Mutations at a nanobody interface with a YlxR domain protein

The target is a YlxR domain-containing protein from Microbacteriaceae, with the sequence: MELHRPGVSSCRVVTIRTCLGCRARTEPAHLVRIAARDGQAVIDPDRRLPGRGAWVHPTQRCVERAMRALPRALRQRHLDASPIERWALDGLDPSPDRRNERHMDN

The binder is a nanobody, numbered sequentially along its chain, that starts as: QVQLVESGGGLVQAGGSLRLSCAASGIGDSPYRIGWYRQAPGKERELVAGISNIFGLTYYADSVKGRFTISRDNAKNTVYLQMNSLKPEDTAVYYCAAQDLFRRDLVYWGQGTQVTVSS

Folding the sequences together gives this model.
């Protein structure tokens, strides 16, 4: 019943996120979410982790720049980014890496 | 289409040096990791060294630590493996492989380059 928006052909809400690395505004489909979990920064590809998120282009430059800003963006005084660093190296072994499941224990 | 081309292999005397190159094309700006692998006759392929194009993070197998150095040149989309103090045990076909960090099902292999270390 709300008909007071003349001249607008679309009722869609366009969600815009700002990339933490380059500050460009774009749709979330072009970005990857990073969230804080137990004081750790983790990649959240399914966008299911609760809490505040940061958004970043899946490019080398944007991810590297975003890392400096993550503690402030996620409101975490002490943020351990080692999960992202491990993520960046864990796929180098194409064989099954059974130790991936247990390396965090050491 | 992603292509990886290895070069720089050859025959060298023990104690010598070689520099391998892995030239990547078609990758774009995606973050990825490039690993150097080697396979000697009768042995399984093993990871020797790796580098991500994020953070400059590197990995080395224990057998090559202190002798091999991996590096990258982003302007040329090329990853290098500097191999010093070569031993006959380093004789193998060396392969590079690239894996997209966010699309981990995307793995690309080079054709390999032979390294032969004579005593």

The site comprises two helical stretches of the target, Q60 to M67 and I84 to L89, the adjoining loops, and V32 on a strand. All structures are computed, and every change in binding is a prediction from the modelled interface rather than a measurement. Each design mutates the parent sequence, the best binder up to that point, and is compared with it.

The first design is D29Y+G56Q. Binder D29, in CDR1, rests on target T59 and shares a backbone hydrogen bond with Q60, while binder G56 has no steady contact. The pair likely disfavors complex formation. No reliable pose emerges, so neither mutation can be singled out.

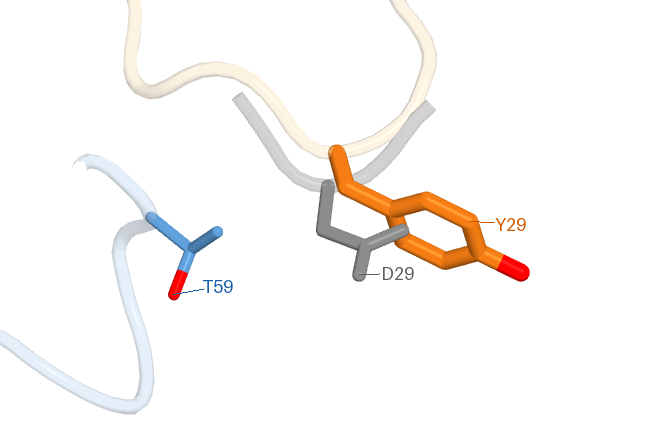
D29Y beside target T59, with the old side chain gray, the new one orange and target residues blue. Only one of the repeated predictions is pictured each time, with dashes for its possible hydrogen bonds; the text follows the consensus of the predictions, so the two can differ.

Q99H+F102L alters CDR3, where Q99 grazes target G91 and F102 lies against target V32, P58 and V63. The mutations are predicted to make the binder less sticky. Its placement is uncertain, but leucine may cover this nonpolar patch less fully than a phenyl ring.

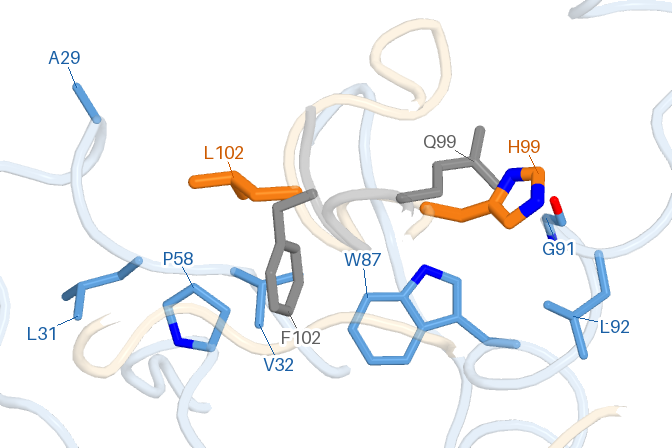
Q99H+F102L with target V32, P58, W87, G91 and L92.

P31Y+S52G replaces a proline touching target P58, T59 and Q60 and a serine that brushes target A88 and L89. Its predicted affinity falls behind the parent's. The model finds no dependable pose; crowding by tyrosine and a loosened CDR2 are both possible.

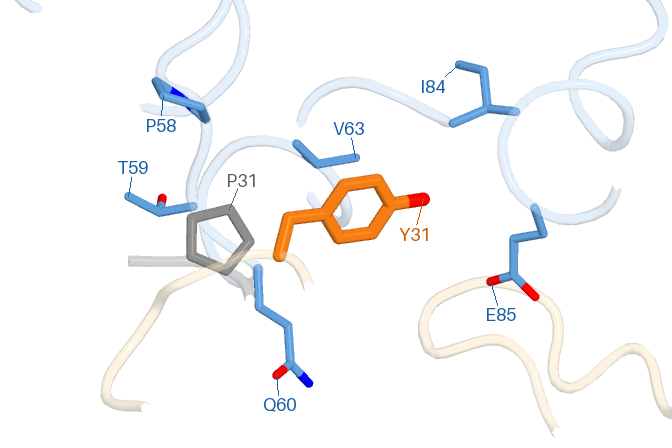
P31Y near target P58, T59 and Q60.

L101I+F102L changes binder L101, which sits on target A88, together with the neighboring ring on the V32 patch. This combination likely disfavors association. The new contacts are unresolved, though F102L is again involved.

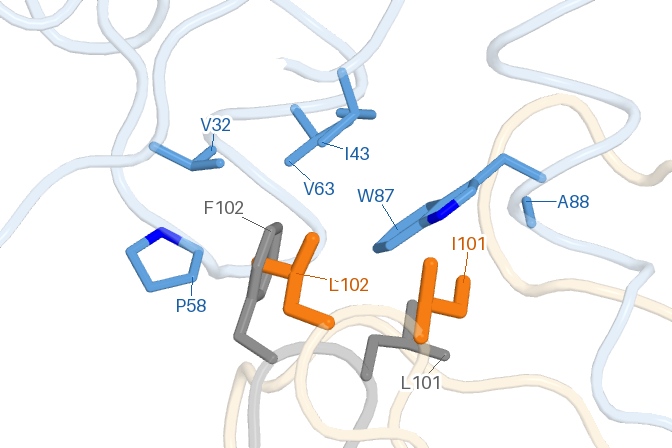
L101I+F102L with target V32, P58, V63, W87 and A88.

In CDR2, I54A+F55K replaces an isoleucine against target Q60, V63 and E64 and a phenylalanine against target V63, M67, I84 and E85. The modelled binder becomes less sticky and has no settled pose. Removing nonpolar surface while placing a charge near M67 and I84 is a plausible cause.

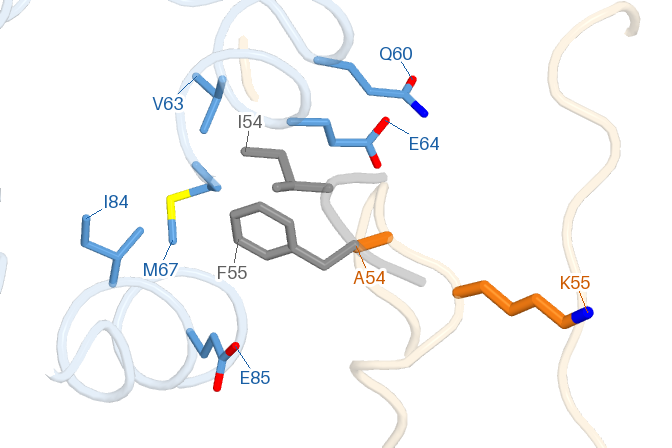
I54A+F55K laid onto the parent's pose, with target Q60, V63, E64, M67, I84 and E85.

G50E+F102G adds a carboxylate where the binder skims target L92 and deletes the side chain covering target V32, P58 and V63. Computed affinity comes out behind. No trustworthy geometry results, and either change could leave a hydrophobic surface poorly matched.

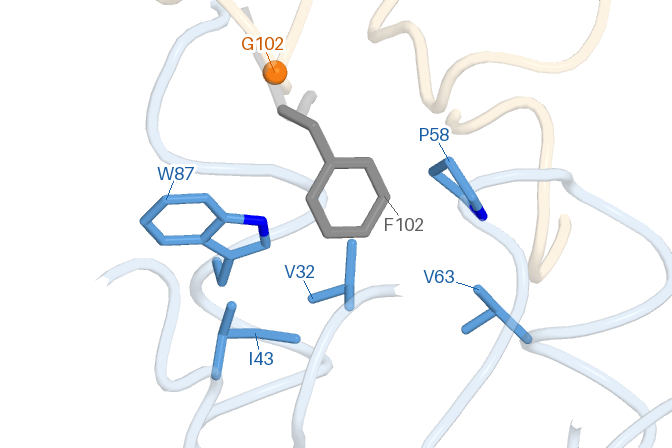
F102G laid onto the parent's pose, with target V32, I43, P58, V63 and W87.

I34L+F102L pairs the same leucine-for-ring exchange with a change at binder I34, which is only just in contact with target L92. It likely works against complex formation. The pose is again undetermined, and the recurrence of F102L casts suspicion on that mutation.

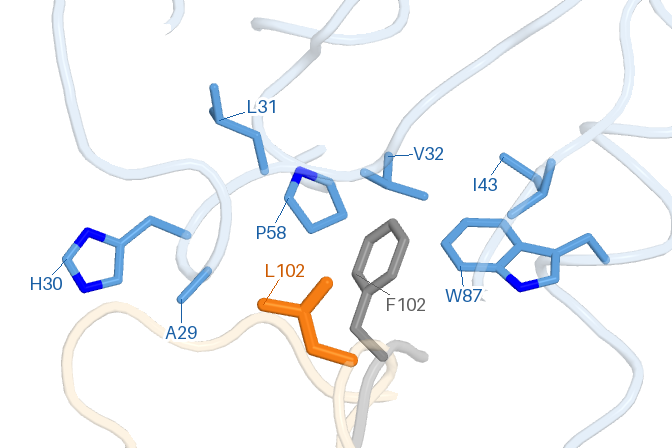
F102L with target L31, V32, I43, P58 and W87.

Q99H+D105S changes the glutamine grazing target G91 and a binder aspartate with no steady partner. Predicted stickiness is about the same, and the parent stays. Binder H99 lightly touches target G91 and L92, while S105 meets target D97. Since histidine is tolerated here, F102L probably accounts for the Q99H+F102L result.

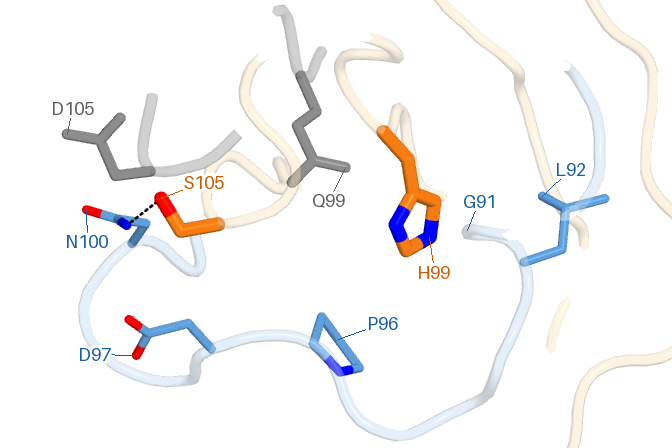
Q99H+D105S with target G91, L92, P96, D97 and N100.

I34L+I54L exchanges two isoleucines, one at the edge of target L92 and the other against target Q60, V63 and E64. Its predicted affinity comes out ahead, and it becomes the parent sequence. Binder L34 remains marginal, while L54 keeps the old contacts and adds target A88. That reach may help, although the two mutations are not separated. The result also points to F102L as the problem in I34L+F102L.

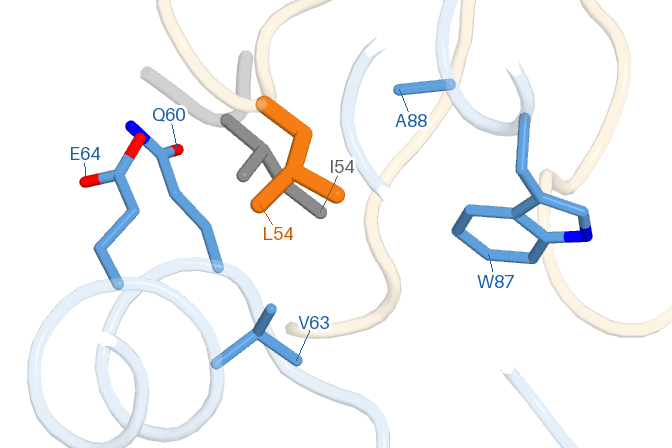
I54L with target Q60, V63, E64, W87 and A88.

Y59N+F102I replaces a binder tyrosine without steady contacts and the ring that now touches target V32, I43, P58, V63 and W87. The pair likely disfavors complex formation. Binder N59 has no stable partner either, and I102 retains only target P58, suggesting that a shorter, branched side chain cannot span the pocket.

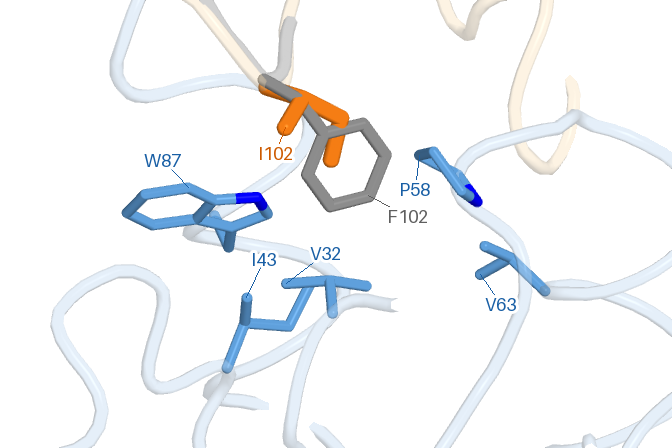
F102I with target V32, I43, P58, V63 and W87.

L54I+L57S restores isoleucine where leucine touches target Q60, V63, E64 and A88, and replaces binder L57, which lies on target E85 and L89. The binder is predicted to be much stickier, and this design is the new parent. Binder S57 hydrogen-bonds to the backbone of target E85, while I54 touches only Q60 and V63. The pose shifts: binder D29 gains contacts with target Q60 and R61, including a hydrogen bond to the R61 backbone, whereas binder N53 loses Q60 and R33 loses G91. Because position 54 merely reverts, serine is the likelier contributor, perhaps by letting CDR2 settle differently.

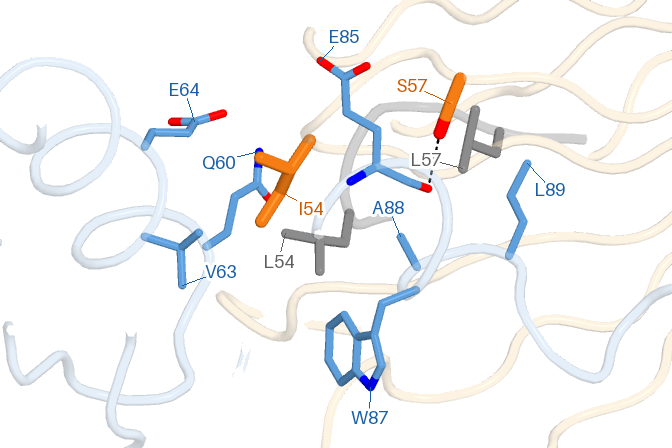
L54I+L57S with target Q60, V63, E64, E85, A88 and L89.

F55I+S57H changes the ring now against target M67, I84, E85 and A88, along with the serine bonded to E85. Predicted affinity falls far behind. Without a credible pose, isoleucine's branching and histidine's bulk both remain candidate explanations.

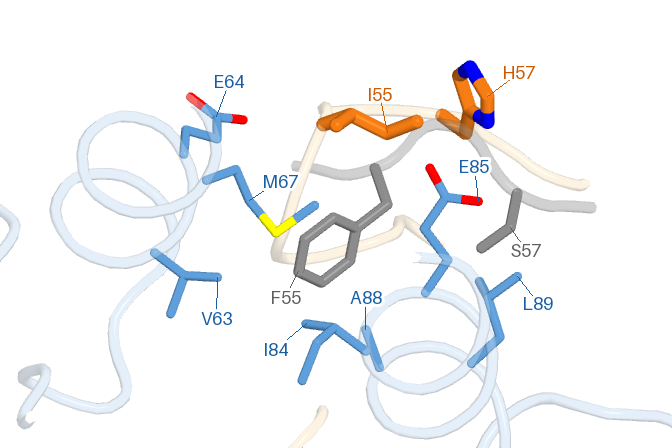
F55I+S57H with target M67, I84, E85, A88 and L89.

P31L+F102L replaces the proline on target P58 and T59 and the ring on target V32, P58, V63 and W87. It likely disfavors association strongly. The complex is poorly defined, as in every earlier F102L design, so little can be concluded about P31L.

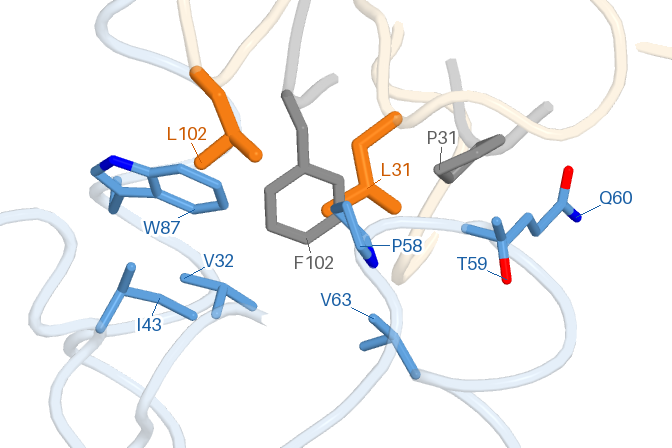
P31L+F102L with target V32, P58, T59, V63 and W87.

P31A+F55L trims that same proline and the ring against target M67, I84, E85 and A88. The modelled binder grows stickier, and both mutations pass into the parent sequence. Binder A31 keeps target T59, and L55 keeps M67, I84 and E85. Binder N53 regains its backbone hydrogen bond to target Q60 and R33 bonds to the G91 backbone, while D29 loses its packing on Q60 and R61 and a salt bridge to R61. The smaller side chains may ease the fit, but neither earns the credit alone.

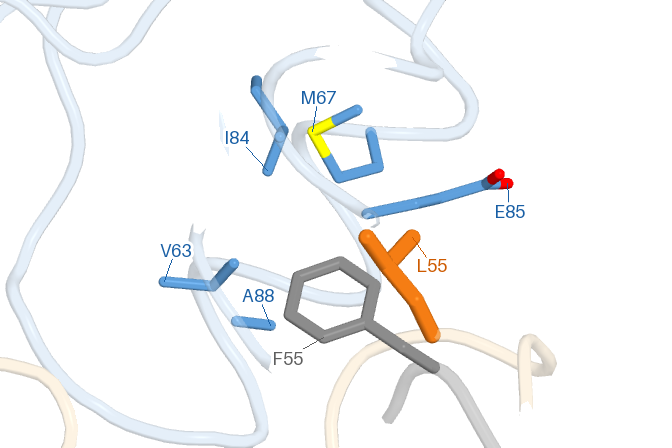
F55L with target V63, M67, I84, E85 and A88.

L55T+V107I changes the leucine on target M67, I84 and E85 and a CDR3 valine touching target R98. Computed affinity drops far below the parent's. No convincing pose is obtained; threonine may be too short and polar for this patch, though V107I could contribute.

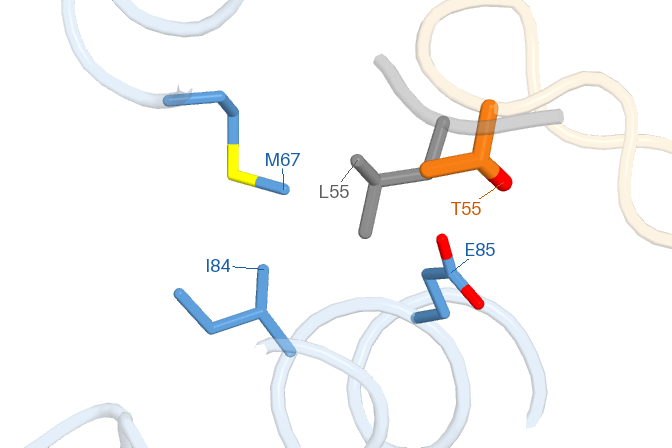
L55T with target M67, I84 and E85.

D29E+S57K lengthens the aspartate that touches target T59 and bonds to the Q60 and R61 backbone, and replaces the serine resting on target E85. It likely disfavors complex formation by a wide margin. The binder cannot be placed reliably. Lysine might be expected to pair with E85, but either longer side chain may disturb a close fit.

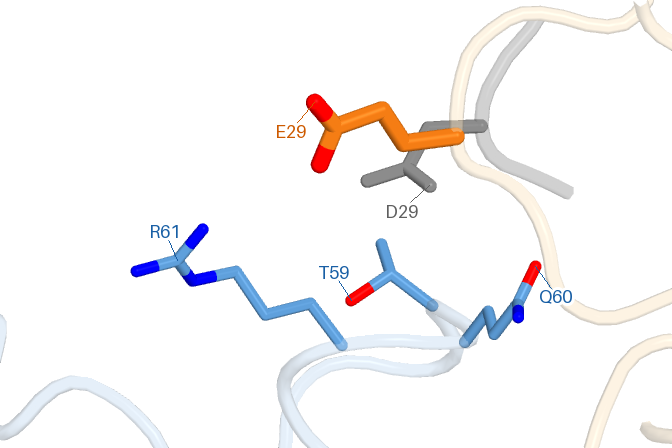
D29E with target T59, Q60 and R61.

I51V+D105E alters a binder isoleucine that brushes target L89 and the aspartate lacking a steady partner. The binder is predicted to be about as sticky as before, so the parent is retained. Both new residues remain as peripheral as the old ones, which probably explains the indifference.

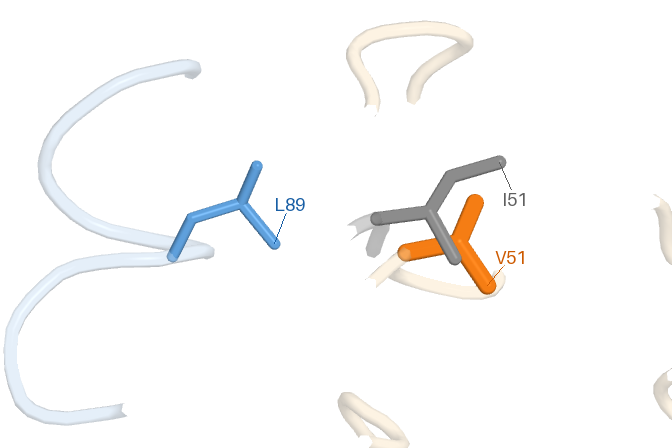
I51V beside target L89.

The best design overall carries P31A+I34L+F55L+L57S. It has a confidently modelled interface and is predicted to bind far better than the starting nanobody. Its sequence is: QVQLVESGGGLVQAGGSLRLSCAASGIGDSAYRLGWYRQAPGKERELVAGISNILGSTYYADSVKGRFTISRDNAKNTVYLQMNSLKPEDTAVYYCAAQDLFRRDLVYWGQGTQVTVSS

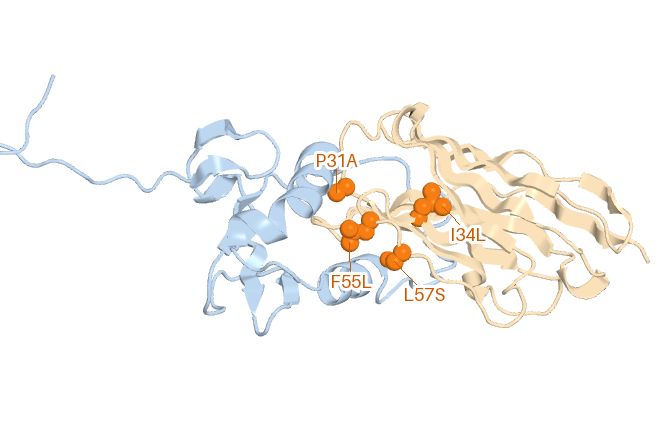
The final complex, with the target pale blue, the binder pale orange and side chains that differ from the start as orange spheres.

For this target, the predictions favor two hydrophobic anchors. Binder F102 spans target V32, P58, V63 and W87, and every design replacing it with leucine, isoleucine or glycine fares worse. In CDR2, isoleucine or leucine at 54 covers target V63, while leucine or phenylalanine at 55 meets M67 and I84. Designs with lysine, threonine or isoleucine at 55 lose ground, always alongside a second mutation.

Around these anchors, the predictions favor compact binder side chains: serine at 57 beside target E85, and alanine at 31 and aspartate at 29 beside target T59. Larger replacements in the best design are worth avoiding, although the evidence comes from paired mutations. Binder R33, N53 and R104 supply hydrogen bonds, and framework residues Y37, R45, L47, Y95 and W109 rest on the target loop from L92 to R99, but none of these is varied. Binder positions 51, 99 and 105 appear to tolerate the substitutions tried, with little predicted gain.